Nanobody design against Lactobacillaceae GTP cyclohydrolase

The nanobody covers a patch of GTP cyclohydrolase from Lactobacillaceae where an aspartate-rich helix end and the loop after it lie beside an exposed strand. The target sequence may be just one domain of the enzyme. None of these binders has been made or assayed, so all structures and outcomes are computed.

Target: MFESNHARYASYGTVAALPGEMIDAVWQIIDDDLQGLFPLANLLTFKLHNNQGQTTFEYVQTDDDQEVTLRAGFDTQFGYTPELPATVLAYDDGDSQIILLPSETAEH

Starting nanobody: EVQLVESGGGLVQPGGSLRLSCAASGGLSSSTIVGWFRQAPGKEREFVAAIRAGGSFIAYADSVKGRFTISADNSKNTAYLQMNSLKPEDTAVYYCAKRFSGNAFDWGQGTLVTVSS

Computed backbone of the complex, before any changes:
């Protein structure tokens, strides 16, 4: 899942809510940090946290019973603001890949 | 070319502690990811913990969070796994692995940890 040679998009809500550099950072985390470390599902969950005025992304993986199986933290130098979404998702349908907000999952 | 040597495994009672070491003869750069994985008999290899040697990334399996701590010392080209509050279910061969970002892992040969009363 999430091979980098597939088409990649951001949802309308994501583009409105996240700076482009943070959208790019989610793809870089997937490609450079997560890929090959453990199997990736087709839906990935990233939580955004305030880390002393900077943004930390937290990847959270769950099993079929919604129990957390692992967590990964990614510290960045991006400024944190309360207007940032609390959660962003990455979804791979096998053809294309999209970063979207939880409120947008019914559309995919 | 690149060799990883795990050490520190052994037999320990439940509730005990062990510190595993992973010496990387090819060195650890700040962008290198070092991971610990384990494989119990009859099971698939599973992820335990990973760190980017420069410190911006750290990950734990939830089953070990709060009990295990991963760290790296770039001046010694060594990564560590401090294992506290060990349980019988932690019994496995523990493998160290490293990679440059996005690449396949280079694997060590493993060190056995047995947790038994």
């Amino acid at each position: 899942m999430f091979e980098s040679n597939h088409a990649r998009y951001a949802s309308y809500g994501t583009v409105a809510a996240l700076p482009g550099e943070m959208i790019d950072a989610v793809w870089q985390i997937i490609d450079d940090d997560l890929q090959g470390l453990f199997p990736l599902a087709n839906l990935l969950t990233f939580k955004l946290h305030n880390n002393q005025g900077q943004t930390t992304f937290e990847y959270v993986q769950t099993d079929d019973d919604q129990e957390v199986t692992l967590r990964a933290g990614f510290d960045t130098q991006f400024g944190y603001t309360p207007e940032l979404p609390a959660t962003v998702l990455a979804y791979d349908d096998g053809d294309s890949q999209i970063i979207l907000l939880p409120s947008e999952t019914a559309e995919h | 070319e690149v060799q990883l040597v795990e050490s520190g495994g052994g037999l320990v009672q439940p509730g005990g502690s062990l510190r595993l070491s992973c010496a990387a003869s090819g060195g650890l750069s700040s962008s290198t990811i070092v991971g610990w994985f384990r494989q119990a008999p009859g099971k698939e290899r599973e992820f335990v913990a990973a760190i980017r040697a420069g410190g911006s990334f750290i990950a734990y399996a939830d089953s070990v969070k709060g009990r295990f701590t991963i760290s790296a010392d770039n001046s010694k080209n060594t990564a560590y796994l401090q294992m506290n509050s060990l349980k019988p279910e932690d019994t496995a061969v523990y493998y160290c692995a490293k990679r440059f970002s996005g690449n396949a892992f280079d694997w060590g040969q493993g060190t056995l940890v047995t947790v038994s009363s």

Numbering runs sequentially along each chain, without an antibody scheme. Each trial alters the running best, initially the starting nanobody, and is compared with it.

Trial 1. R99L replaces a CDR3 arginine that hydrogen-bonds to the backbone of target Asp33 and Gln35. The modelled interface deteriorates sharply, and the swap is dropped. Leu99 rests against target Leu37, while binder Phe105 loses that contact and binder Lys65 gains a salt bridge to target Glu58. The likely cost is that leucine cannot donate side-chain hydrogen bonds to the target's backbone carbonyls.

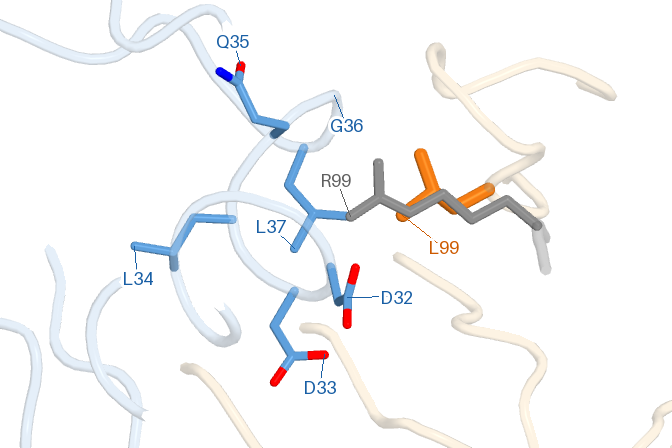
R99L near target Asp32 to Leu37, with the old side chain gray, the new one orange and target residues blue. Throughout, dashed lines are the polar contacts of just the one model drawn; the description keeps to bonds found in a majority of the models.

Trial 2. S101V changes a CDR3 serine with no lasting target contact. The modelled interface holds level, so Ser101 stays. Valine does reach target Asp32, but a nonpolar group probably gains little beside a charged side chain.

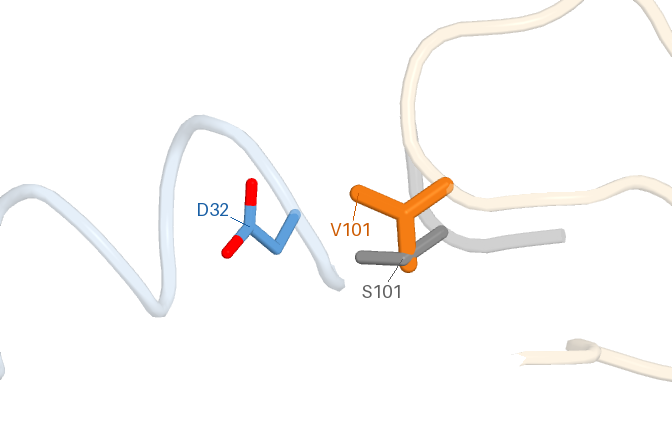
S101V beside target Asp32.

Trial 3. R99K changes the arginine that bonds to the backbone of target Asp33 and Gln35. The modelled interface improves, making this the running best. Lys99 bonds to the backbone of target Asp32 and Gln35, and binder Phe105 adds a contact with target Gly36. Lysine keeps the positive charge, and its compact tip may fit among these carbonyls more easily than arginine's broad one.

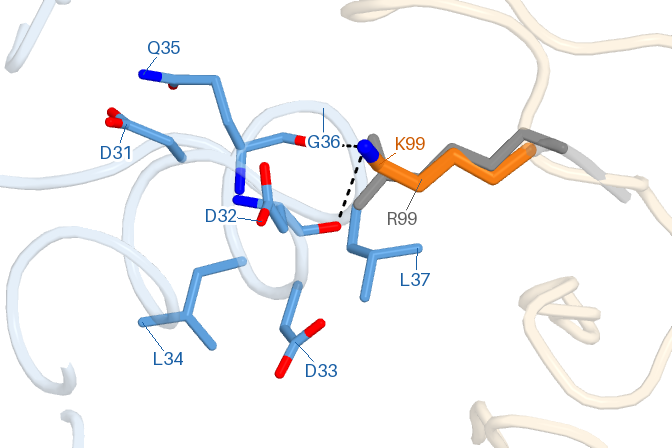
R99K with target Asp31 to Leu37.

Trial 4. S56F+A59R alters two CDR2 residues: Ser56 pairs backbone to backbone with target Asp75, and Ala59 lies against target Ala72. The modelled interface deteriorates severely, and neither swap is kept. The nanobody can no longer be placed reliably on the target. Added bulk may disrupt its pairing with the target strand, though this trial cannot say which swap is responsible.

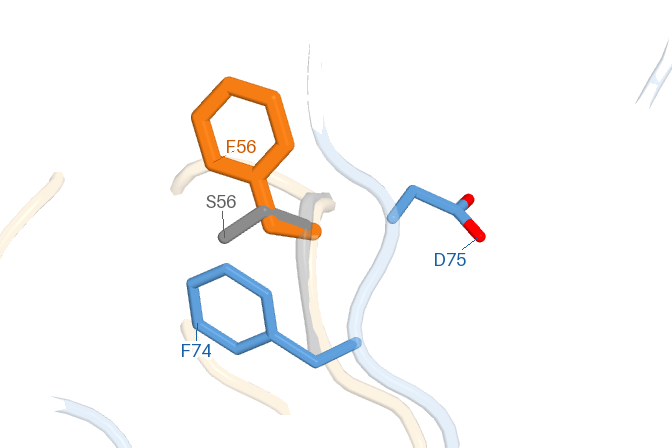
S56F near target Phe74 and Asp75, with the variant laid onto the earlier design's pose.

Trial 5. I33H replaces a CDR1 isoleucine that leans on target Asp33. With the modelled interface essentially unchanged, Ile33 remains. Histidine keeps the contact and adds hydrogen bonds to target Asp33 and the backbone of target Asp32, while binder Phe47 loses touch with target Leu37. The new bonds may merely repay the cost of displacing water from polar groups.

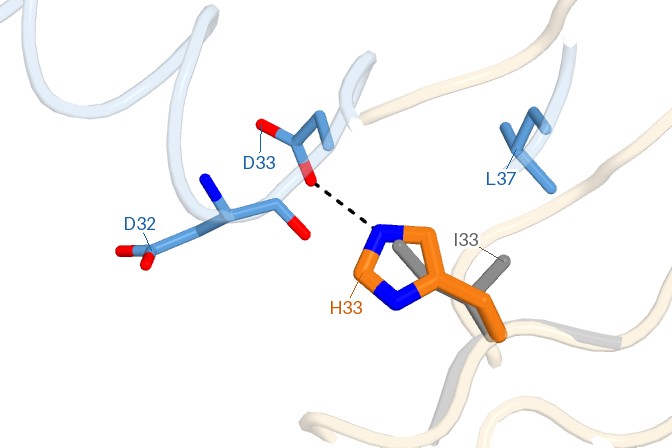
I33H with target Asp32, Asp33 and Leu37.

Trial 6. R52E+G55A changes CDR2 Arg52, which forms a salt bridge with target Asp33, and Gly55, which has no regular contact. The modelled interface deteriorates greatly, and both swaps are discarded. Glu52 puts a negative charge next to target Asp33, Ala55 grazes target Asp75, and binder Phe47 parts from target Leu37. Turning attraction into repulsion is the likeliest cause, although the glycine swap is not tested alone.

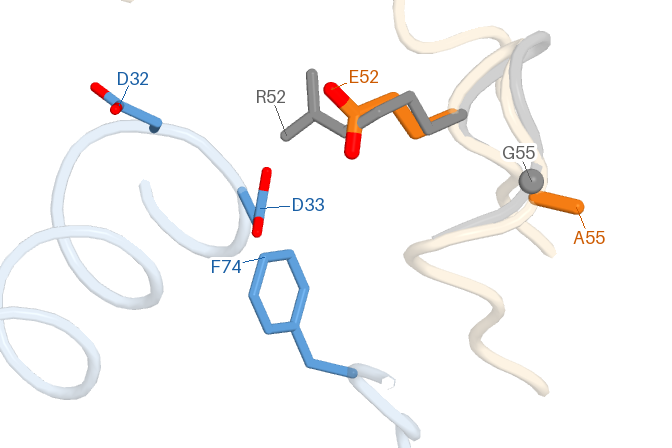
R52E+G55A near target Asp32, Asp33 and Phe74.

Trial 7. S56R+F105L replaces Ser56, the backbone partner of target Asp75, and CDR3 Phe105, which sits against target Gly36 and Leu37. Here the modelled interface improves, and both swaps enter the running best. Arg56 keeps the backbone bond, while Leu105 only brushes Gly36 and Leu37. Target Leu37 gains binder Ile33 as a partner and loses contacts with binder Phe47 and Ala50, and binder Arg52 adds a bond to the backbone of target Asp32. Extra positive charge near an acidic surface could help, as could the repacking, but neither swap can be credited alone.

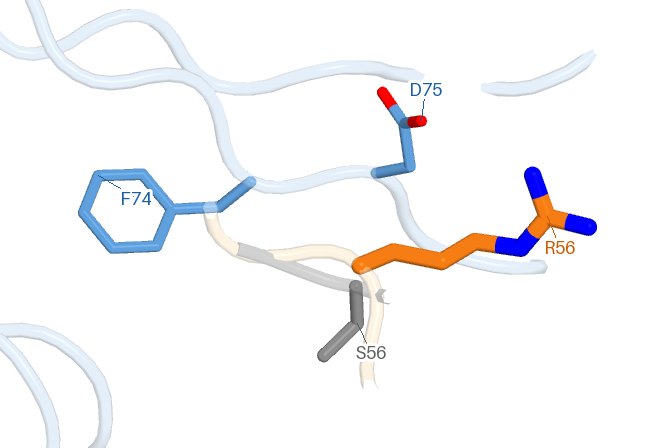
S56R beside target Phe74 and Asp75.

Trial 8. R56D+K99N removes two positive charges: Arg56, whose backbone pairs with target Asp75, and Lys99, bonded to the backbone of target Asp32 and Gln35. The modelled interface deteriorates, so the running best stands. Asp56 preserves the backbone bond, but Asn99 finds no stable partner. Binder Ala50 regains target Leu37, while binder Arg52, Phe57 and Asn103 lose contacts with target Asp32, Asp33 and Gln35, respectively. Asparagine is probably too short to replace lysine, and the added negative charge may also hurt.

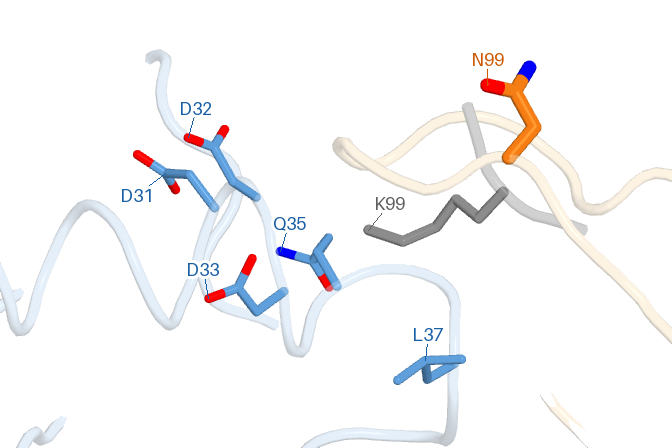
K99N near target Asp31, Asp32, Asp33, Gln35 and Leu37.

Trial 9. G102R gives a side chain to a CDR3 glycine with no consistent target contact. The modelled interface is about the same, and the swap is not adopted. Arg102 lies against target Asp31, forms a salt bridge with it and makes a backbone bond to target Gly36. Binder Ala50 regains target Leu37, while binder Asn103 leaves target Gln35. The contacts do not explain why these additions bring no net gain.

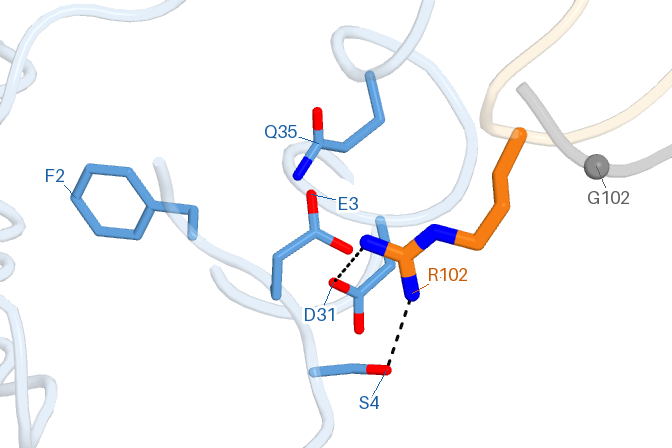
G102R with target Phe2, Glu3, Ser4, Asp31 and Gln35.

Trial 10. R52Y+L105M changes Arg52, which holds target Asp33 and the backbone of target Asp32, and Leu105, in light contact with target Gly36 and Leu37. A steep deterioration of the modelled interface rules the pair out. No dependable binding position emerges. Losing the salt bridge would fit trial 6, but the methionine may contribute.

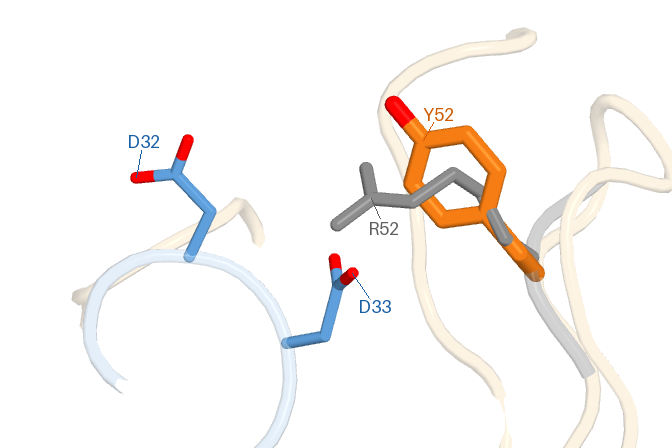
R52Y beside target Asp32 and Asp33.

Trial 11. I33V+R56T shortens Ile33, which touches target Asp33 and Leu37, and replaces Arg56, paired with the backbone of target Asp75. The modelled interface hardly shifts, and neither swap is carried forward. Val33 keeps only the Leu37 contact, and Thr56 keeps the backbone bond. Binder Lys99 and Asn103 add bonds to the backbone of target Asp33 and Asp31, respectively. Position 56 thus appears able to do without a positive charge.

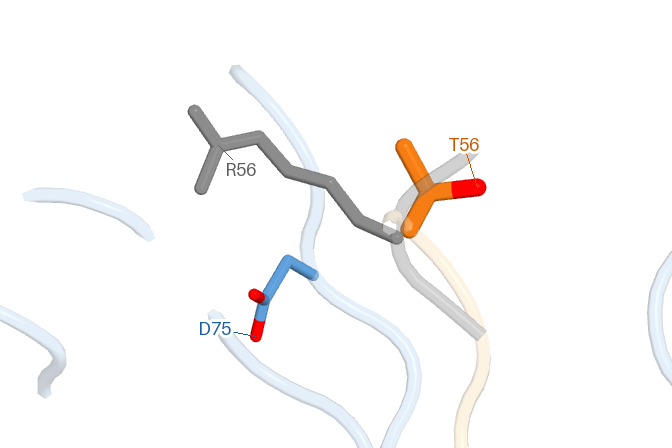
R56T beside target Asp75.

Trial 12. A53G trims a CDR2 alanine that makes no steady contact with the target. The modelled interface is much as before, and Ala53 stays. Glycine makes no steady contact either, so the methyl group seems to matter little.

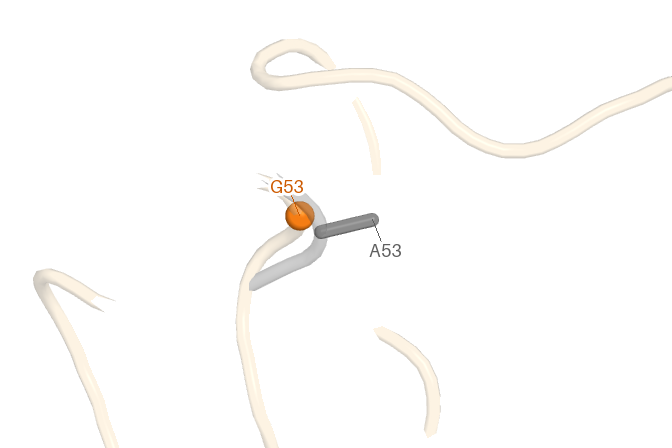
A53G, with no target residue close enough to be drawn.

Trial 13. K99D reverses the charge of the lysine bonded to the backbone of target Asp32 and Gln35. The modelled interface deteriorates heavily, and Lys99 is retained. Asp99 has no persistent contact, and binder Asn103 loses target Gln35, though binder Phe100 picks up target Leu37. A short, negative side chain cannot donate the lost bonds and is probably repelled by the target's aspartates.

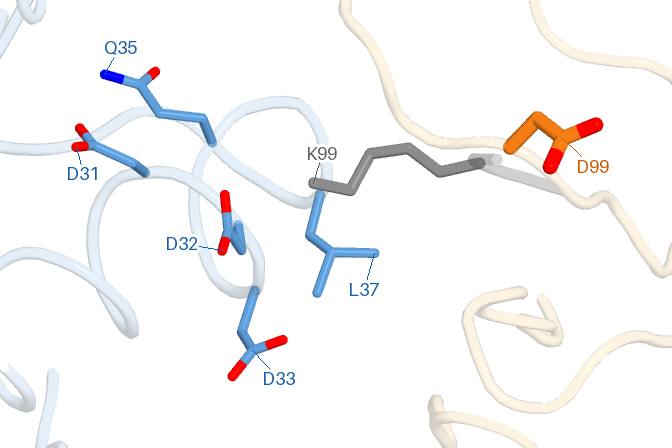
K99D near target Asp31, Asp32, Asp33, Gln35 and Leu37.

Trial 14. S101A+A104R changes two CDR3 residues, neither in regular contact with the target. The modelled interface stays level, leaving the running best in place. Neither new residue engages the target, which suggests that adding positive charge away from the contact surface achieves little.

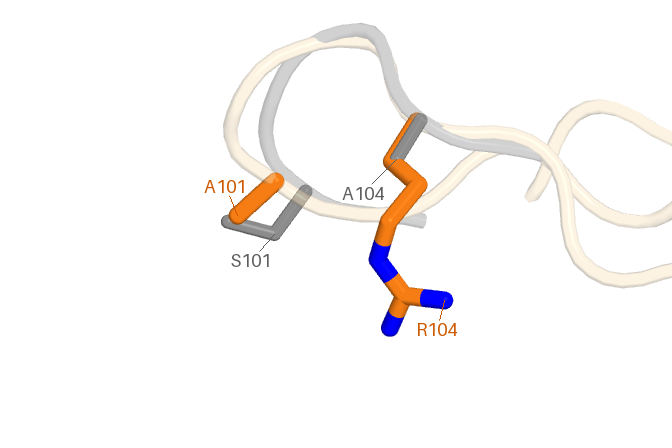
S101A+A104R, with no target residue near enough to be drawn.

Trial 15. I33V+N103T alters Ile33, against target Asp33 and Leu37, and CDR3 Asn103, against target Gln35. No real change in the modelled interface follows, and the pair is set aside. Val33 still touches Leu37 and Thr103 still touches Gln35, so these conservative swaps apparently preserve enough packing.

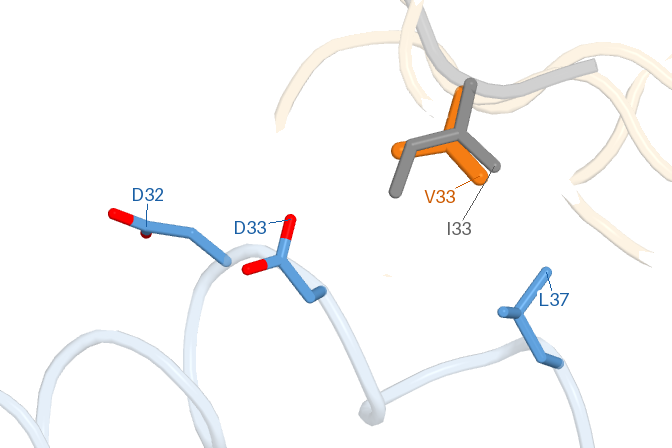
I33V with target Asp32, Asp33 and Leu37.

Trial 16. I33V+A59F changes Ile33, touching target Asp33 and Leu37, and Ala59, touching target Ala72. The modelled interface deteriorates drastically, and both swaps are dropped. The nanobody's placement becomes uncertain. Because I33V is tolerated in trials 11 and 15, Phe59 is the likely cause. Together with trial 4, this suggests little room opposite target Ala72.

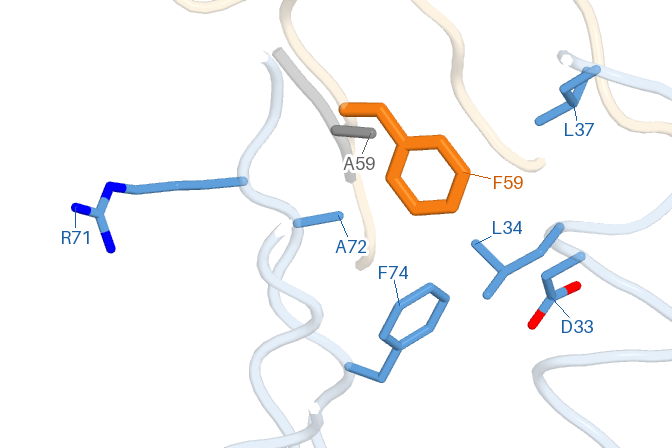
A59F near target Asp33, Leu34, Leu37, Arg71, Ala72 and Phe74.

The best design overall comes from trial 7 and carries S56R+R99K+F105L. Its modelled interface improves on the starting one and is predicted with confidence.

Final nanobody: EVQLVESGGGLVQPGGSLRLSCAASGGLSSSTIVGWFRQAPGKEREFVAAIRAGGRFIAYADSVKGRFTISADNSKNTAYLQMNSLKPEDTAVYYCAKKFSGNALDWGQGTLVTVSS

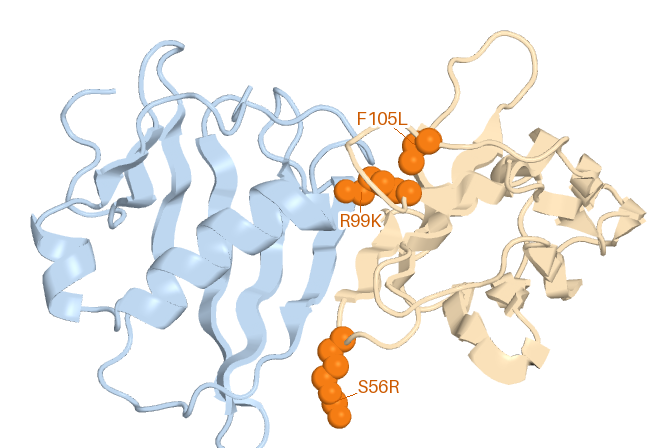
The whole final complex, with the target pale blue, the binder pale orange and side chains that differ from the start as orange spheres.

The predictions favor long, positive hydrogen-bond donors facing the target's acidic helix end. Binder Arg52 pairs with target Asp33, and binder Lys99 bonds to the backbone of target Asp32 and Gln35. At position 99, lysine does better than arginine, while leucine and aspartate do far worse. Both variants lacking Arg52 also fare poorly, though each carries a second swap.

Along the target strand, the models favor keeping the backbone bonds from binder positions 56, 58, 60 and 62 to target Asp75, Gly73, Arg71 and Thr69, along with the salt bridge from binder Asp62 to target Arg71. Position 56 accepts arginine or threonine, whereas position 59 appears to need a small side chain. Nonpolar binder residues Ile33, Phe37, Phe47 and Phe57 cover target Leu37, Phe38 and Phe74. The swaps tried at binder positions 33, 53 and 101 to 104 offer no predicted gain of their own, even when they add contacts. The main things to avoid are negative charge at 52 or 99, loss of the donor at 99 and bulk at 59.